Target, an ATPase AAA-type core domain-containing protein: MDNPFLFIVPRKDEKIINMKKFRENLREELDKCIKGGVVISLVGDYGSGKTLLLREVKRYAKRRKNCEVIEFNVAHDILDKVFSLREEKKDVIIFIDQFDLLAGADEEHFKNILEALRGKTIEGMTFVIALTPSTLKYISKLDKGFYNMLRKFEIPPLSYEDAKKLIITRLNEVREKESDSLAPFTEEEVRELYEKSKGNPRLLLLLCSSLYDRKMR

Starting design, a 67-residue minibinder: NELEREFKEAFFELFELVDKVKNEEDKEKLKKAYEKFLKVVKKFGGNSEEIQDVYFYMKEVYKKIMQ

Computed backbone of the complex, before any changes:
């Protein structure tokens, strides 16, 4: 029987299960910022759901009239791509996932990227970037001006109730009937896994995967 | 699959050690577990978002402890 917490097989249609108020606030802020002149930052540890949330915001932006969505891949030519951006008749929103990889590059190159982004933001463009708290701190030391432009949306850790909901959703994928049960896990076991994960969804699912293997042997 | 089993084994060997480092002997155990973890991560080719999330998370934890 398959482990519903399989880790290394990508889940194509994984949805964000919770954080309803956080997501509503983010969409409202995007609506205000669509005229340009801001950098929206999604801040969270690795595994916190930054990529899924970024995909949701992209889909939301694409549904809007007169809004062009551009996605930048992390590559050596990102400076060239930024400099080639032009003001348009419609609103332009540029998304950059895995921004932390740029921060891991040469410091001078990263400074040049931050300066270019700041310049285009002053010209009226909107950027949406995803980054870790460590990268945010590094930016604050490296380019205070860019740091001060950021509208920061910190992704909350899972609550215990949301963690249980995530686990039950995954267990239901292998059940004949949907259930609110945590079986084969006990509530005590789930609380321990949650605490070890510190509310990080990726770590929680990985911990569940290991416990499930042990329980089903 | 076998590769996922190797990853989980290497990860949990490392994960169980990170909260238990008290001395240089513990740091040496952690280093060996981290190097084993890196070898397994390399087998995935670096394109899995799921593997990369865990890799970068543990890298940050490891660096904090070993400083």
């Amino acid at each position: 029987m398959d482990n519903p917490f399989l880790f290394i097989v990508p889940r194509k249609d994984e949805k964000i299960i919770n954080m309803k108020k956080f997501r509503e606030n983010l969409r409202e802020e995007l609506d205000k910022c669509i005229k340009g002149g801001v950098v929206i930052s999604l801040v969270g540890d690795y595994g916190s759901g930054k990529t899924l949330l970024l995909r949701e915001v992209k889909r939301y932006a694409k549904r809007r009239k007169n809004c062009e969505v551009i996605e930048f891949n992390v590559a050596h030519d990102i400076l060239d791509k930024v400099f080639s951006l032009r003001e348009e008749k419609k609103d332009v929103i540029i998304f950059i996932d895995q921004f932390d990889l740029l921060a891991g590059a040469d410091e001078e190159h990263f400074k040049n990227i931050l300066e270019a982004l700041r310049g285009k933001t002053i010209e009226g463009m909107t950027f949406v970037i995803a980054l870790t708290p460590s990268t945010l701190k590094y930016i604050s030391k490296l380019d205070k001006g860019f740091y001060n432009m950021l509208r920061k949306f910190e992704i909350p850790p899972l609550s215990y109730e949301d963690a249980k909901k995530l686990i039950i959703t995954r267990l239901n994928e292998v059940r004949e009937k949907e259930s609110d049960s945590l079986a084969p896990f006990t509530e005590e076991e789930v609380r321990e896994l949650y605490e070890k994960s510190k509310g990080n969804p990726r770590l929680l699912l990985l911990l569940c995967s290991s416990l499930y293997d042990r329980k089903m042997r | 699959n076998e590769l996922e089993r190797e990853f989980k084994e290497a990860f949990f060997e490392l994960f169980e050690l990170v909260d238990k480092v008290k001395n240089e002997e513990d740091k040496e155990k952690l280093k060996k577990a981290y190097e084993k973890f890196l070898k397994v991560v390399k087998k995935f080719g670096g394109n899995s978002e799921e593997i990369q999330d865990v890799y970068f998370y543990m890298k940050e934890v490891y660096k904090k402890i070993m400083q």

The target's site has a hydrophobic helical patch (L203, L206, L207) bordered by charged residues, with loops carrying F7, I8 and Y46 nearby. The binder meets it mainly through helices 1 and 3. All structures and changes in binding here are predictions, not measurements. Substituted residues always belong to the binder, and their partners to the target.

Problem: In helix 1, E4 touches target L6, F7 and I8, and F12 touches L206, L207 and S210. In helix 3, E50 touches target F7 and R202, and F56 touches Y46 and L101. What do E4I, F12E, E50Q and F56G do together?

Solution: The mutant is predicted to bind better and becomes the best design so far. E12 hydrogen-bonds to S210 and forms a salt bridge with R214. I4 rests on target F7 and Q50 on I8 and V9, while G56 only grazes Y46. An acid plausibly suits the patch's charged rim, though no substitution is tested alone.

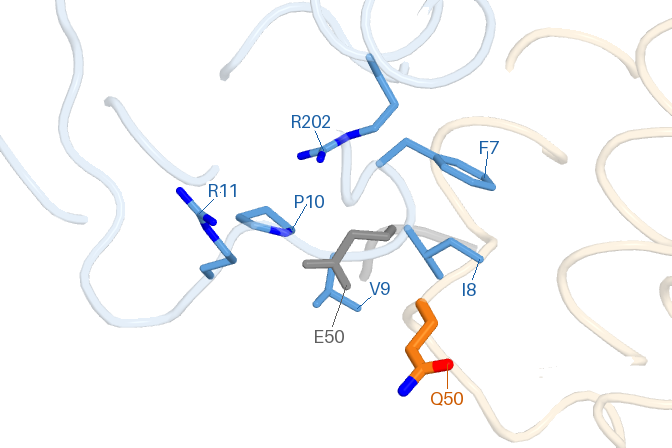
E50Q beside target I8, V9 and R202, with the old side chain gray, the new one orange and target residues blue. Throughout, dashed lines are the polar contacts of just the one model drawn; a bond that most other predictions lack is treated as absent in the text.

Problem: F15 in helix 1 lies against target K196 and L207, while I51 in helix 3 brushes I8. How do F15L and I51V fare?

Solution: Predicted binding improves, and both are kept. L15 retains L207, V51 still brushes I8, and binder F7 regains target L206. Smaller side chains may let the helices settle more snugly.

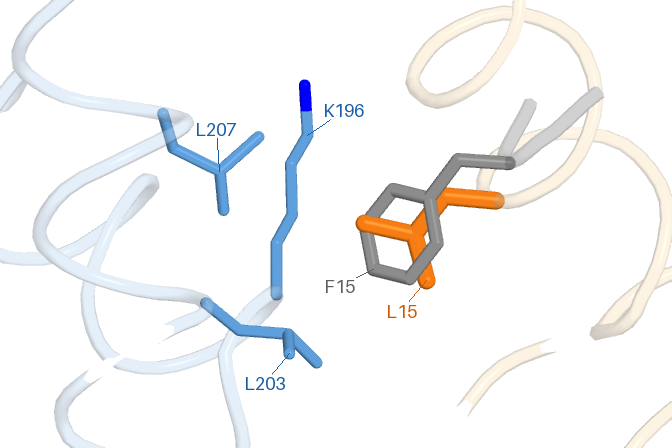
F15L with target K196, L203 and L207.

Problem: F11 in helix 1 covers target L203 and L206, and Y57 in helix 3 also meets L203. What follows from F11E with Y57F?

Solution: The mutant is predicted to bind far worse and is dropped. It cannot be placed reliably, but a charge against the leucines is the likeliest cause.

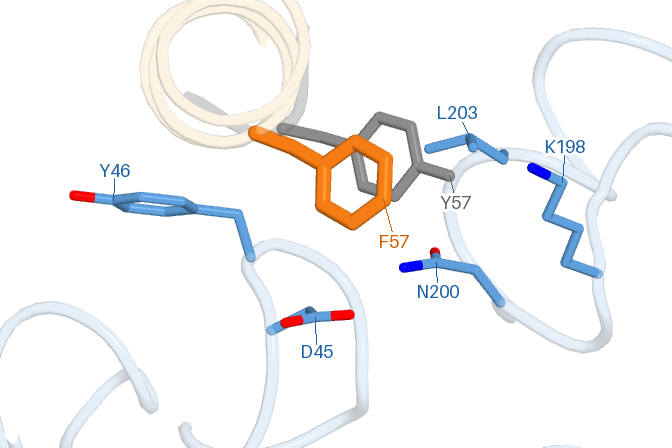
Y57F, overlaid on the earlier design's pose, near target N200 and L203.

Problem: Neither K59 nor V61 in helix 3 touches the target consistently. How do K59R and V61Q compare?

Solution: Better binding is predicted, and both carry forward. R59 hydrogen-bonds to target Y46, while Q61 has no regular partner. The bond may contribute, but so may an indirect effect of Q61.

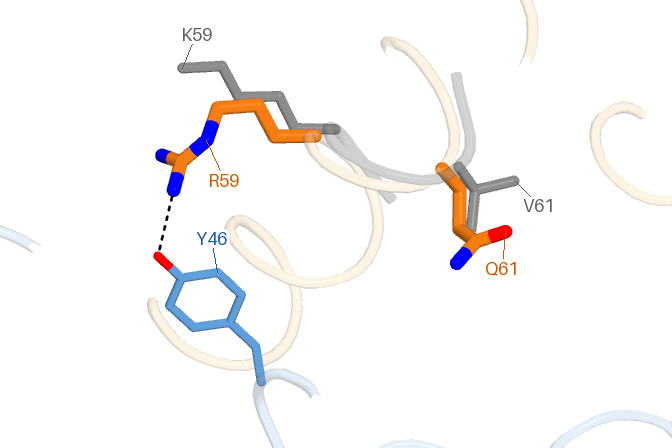
K59R and V61Q with target Y46.

Problem: F11 spans the target's leucine patch, E12 engages S210 and R214, E16 pairs with K196, and R59 bonds to Y46. What happens with F11L, E12P, E16D and R59Y?

Solution: Binding is predicted to be far worse, and none is kept. No dependable complex emerges. Proline may distort helix 1, and leucine may cover the patch less fully.

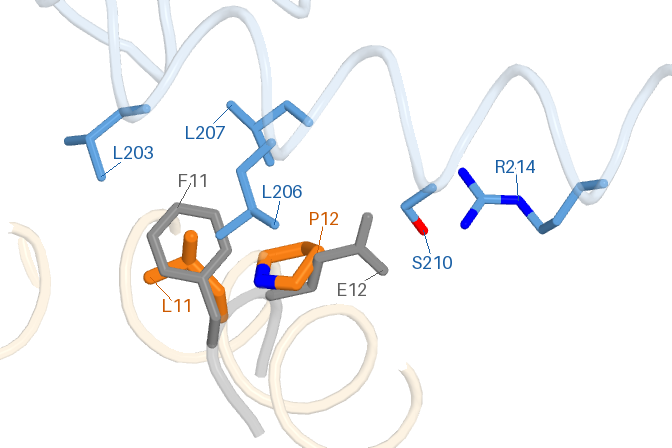
F11L and E12P facing target L203, L206, L207, S210 and R214.

Problem: I4 now rests on target I8, and R59 bonds to Y46. What is the effect of I4L and R59K?

Solution: Predicted binding is essentially unchanged, so the best design so far stands. The similarly hydrophobic L4 keeps I8. K59 loses the bond to Y46, suggesting that this bond is dispensable.

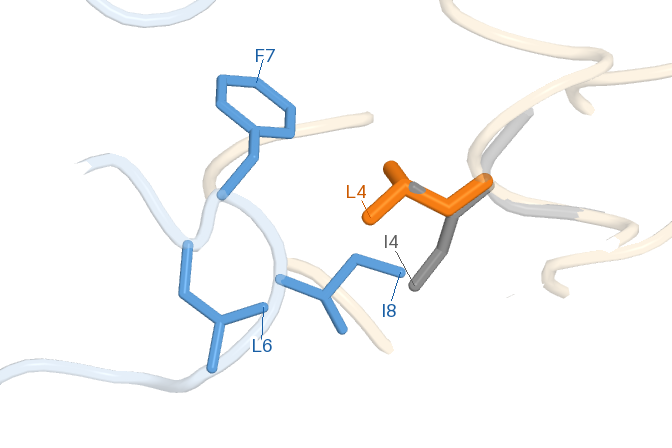
I4L beside target L6, F7 and I8.

Problem: I4 touches target I8, Q50 now touches target F7 and R202, E49 in helix 3 bonds to T51, and R59 to Y46. What do I4N, E49Q, Q50R and R59K change?

Solution: The mutant is predicted to bind far worse and is discarded. N4 skims target L6, Q49 moves to V9, R50 reaches I8 and the L6 backbone, and K59 lacks a steady partner. Lost hydrophobic cover and repulsion between R50 and target R202 could both contribute.

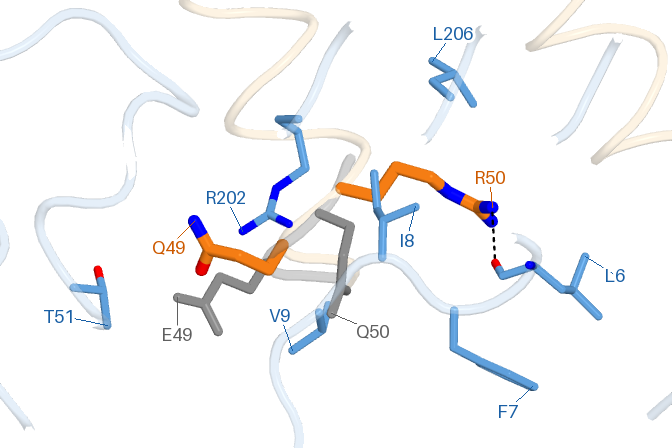
Q50R and E49Q among target L6, I8, V9, T51 and R202.

Problem: D19 in helix 1 pairs with target K198. In helix 3, E49 bonds to T51, V54 sits on L206, and E60 contacts Y46 and S134. What comes of D19E, E49Q, V54T and E60K?

Solution: The prediction is far worse binding, so all are left behind. The binder's position is uncertain, but a hydroxyl against L206 and the charge reversal at 60 are plausible liabilities.

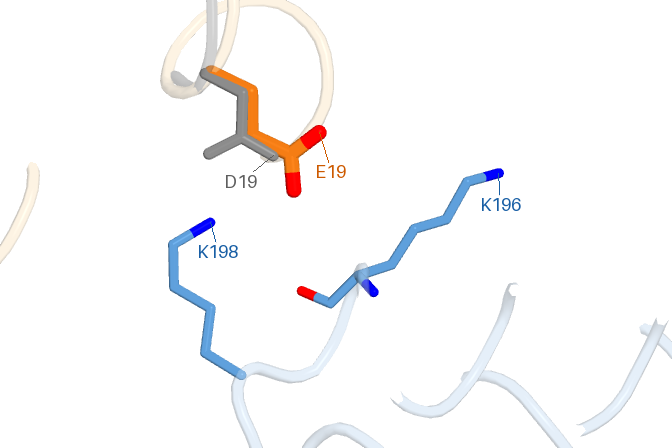
D19E, superimposed on the earlier design's pose, with target K196 and K198.

Problem: E12 engages target S210 and R214, L15 touches L207, Q50 meets target F7 and R202, and R59 bonds to Y46. What do E12D, L15D, Q50F and R59V bring?

Solution: This mutant is predicted to bind far worse and is set aside. Without a trustworthy bound arrangement, reasons are tentative: D15 would put a charge beside L207, and the shorter D12 might miss R214.

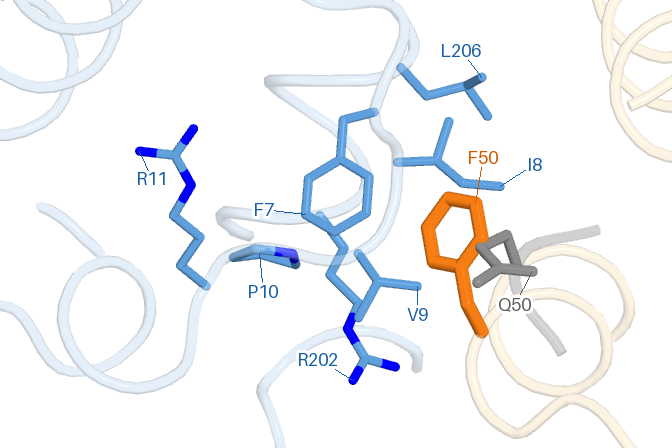
Q50F near target F7, I8 and R202.

Problem: E16 forms a salt bridge with target K196, and Y57 lies against N200 and L203. What about E16W with Y57D?

Solution: Predicted binding is much worse, and neither is adopted. The binder finds no clear placement. Losing either the salt bridge or the ring against L203 could be responsible.

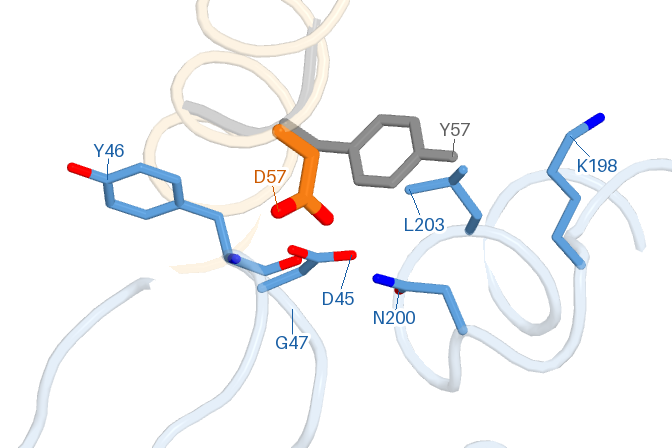
Y57D, laid over the earlier design's pose, near target D45, N200 and L203.

Problem: F44 in helix 2 touches target I8, and Y57 touches N200 and L203. What if F44Y adds a hydroxyl while Y57F removes one?

Solution: The mutant is predicted to bind worse and is not kept. Both rings retain their partners and F57 adds target D45, so contacts do not readily explain the loss.

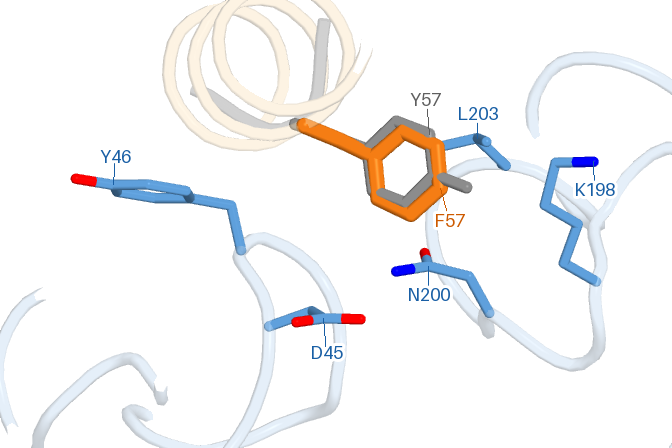
Y57F with target D45, N200 and L203.

Problem: D53 in helix 3 touches target G47 and forms a salt bridge with R202. I4 meets I8, R59 bonds to Y46, and E60 contacts Y46 and S134. How do I4K, D53E, R59M and E60K fare?

Solution: Far worse binding is predicted, and the set is rejected. The binding geometry is unresolved. Lysine may suit I8 poorly, and a longer acid may fit badly against R202.

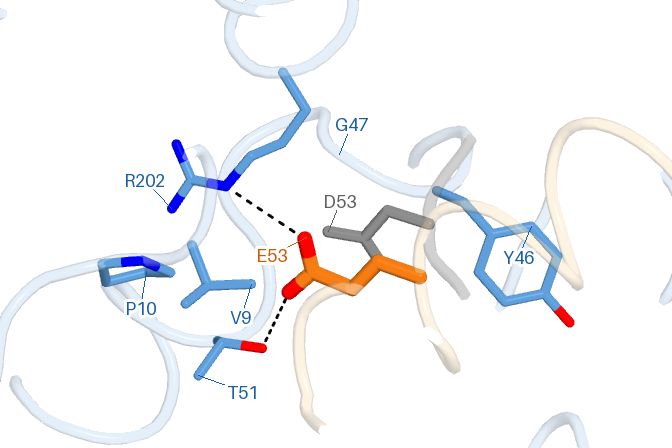
D53E with target G47, T51 and R202.

Problem: Q50 lies against target F7 and R202, while G56 grazes Y46. What results from Q50A and G56V?

Solution: The mutant is predicted to bind far worse and is dropped. A50 keeps both partners and adds I8. V56 presses on Y46, but binder R59 and E60 lose their Y46 contacts, and D53 loses target G47. Valine may nudge helix 3 off this loop, although the starting design accommodates phenylalanine here and Q50A may share the blame.

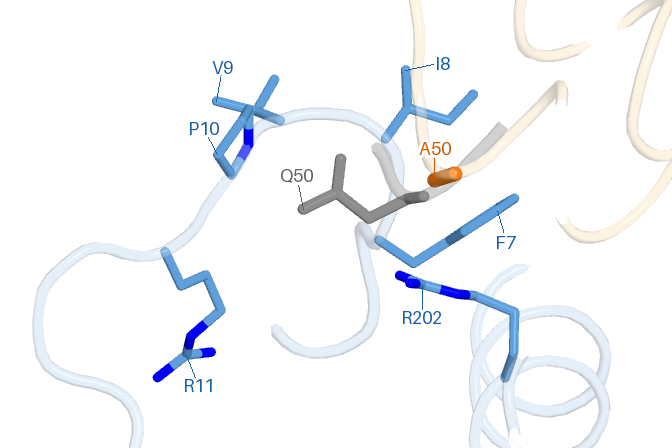
Q50A beside target F7, I8 and R202.

Problem: F44 leans on target I8, whose backbone hydrogen-bonds to S48 in a binder loop. What do F44Y and S48F do?

Solution: Predicted binding is worse, so both are discarded. Neither new residue holds a steady contact, and binder I4 and Q50 lose their packing. The pair seems to loosen the modelled hold on the target's N-terminal loop.

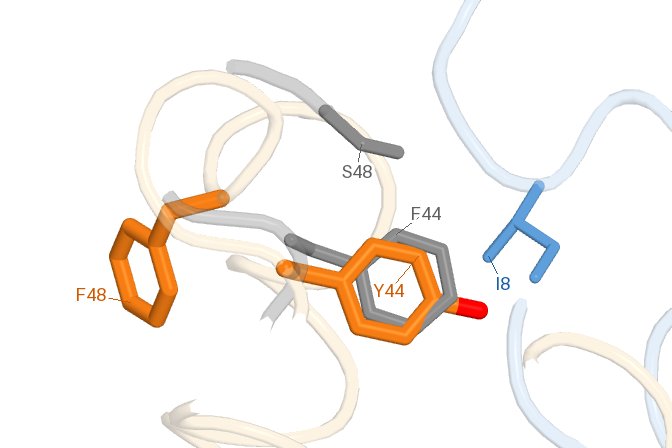
F44Y and S48F with target I8.

Problem: F44 touches target I8, while E60 touches Y46 and hydrogen-bonds to S134. What follows from F44L and E60Q?

Solution: The mutant is predicted to bind worse and is set aside. L44 loses I8, Q60 keeps Y46 but loses S134, and binder R59 no longer bonds to Y46. Shorter reach at 44 or lost charge at 60 could explain this.

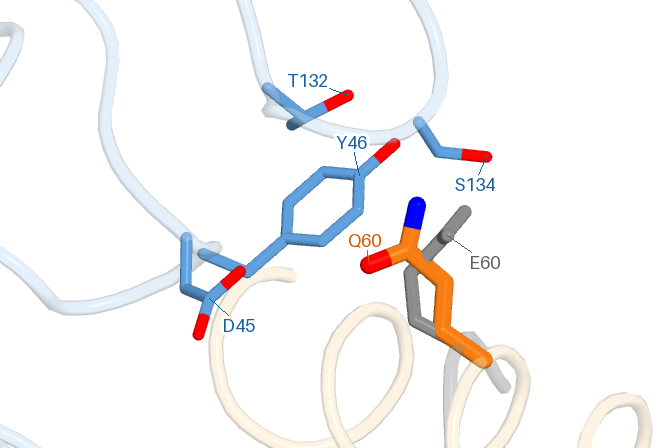
E60Q near target D45, Y46 and S134.

Problem: F11 covers target L203, L206 and L207, and Q50 meets target F7 and R202. What do F11D and Q50I do?

Solution: Predicted binding is far worse, so neither is kept. No reliable complex forms in the model. As with F11E, an acid probably suits the leucines poorly, though Q50I may contribute.

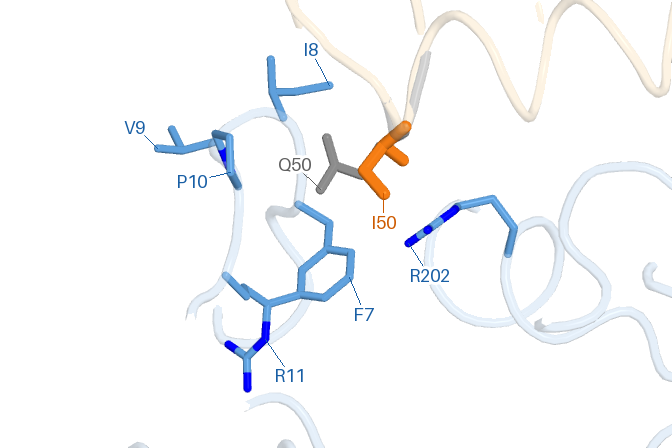
Q50I, overlaid on the earlier design's pose, near target F7, I8 and R202.

The best design overall carries E4I, F12E, F15L, E50Q, I51V, F56G, K59R and V61Q. Its interface is confidently modelled, and it is predicted to bind far better than the start.

Final design: NELIREFKEAFEELLELVDKVKNEEDKEKLKKAYEKFLKVVKKFGGNSEQVQDVYGYMREQYKKIMQ

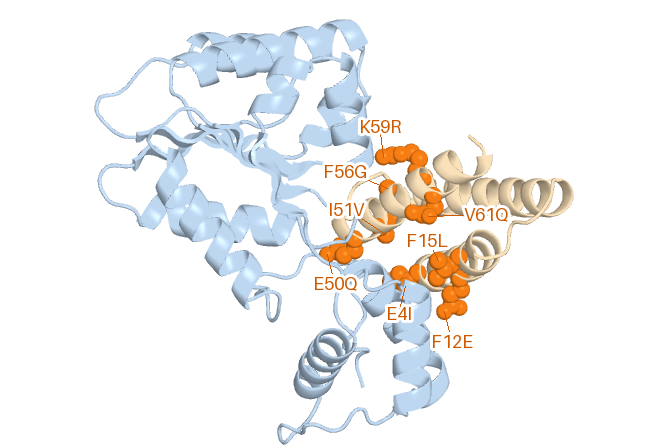
The final complex, target pale blue and binder pale orange, with side chains that differ from the start as orange spheres.

The predictions favor a hydrophobic center, with binder F7, F11, L15, V54 and Y57 covering the target's leucines. Around it they favor complementary charges: binder K8, E12, E16, D19 and D53 face target D213, R214, K196, K198 and R202, respectively. They also favor hydrophobic side chains at binder positions 4 and 44 and a hydrogen bond from S48 to meet target I8, with binder G56 and E60 beside the target's Y46 loop. They disfavor mutants with acids at binder positions 11, 15 or 57, proline at 12, or lysine at 60, though each of these is seen only alongside other substitutions.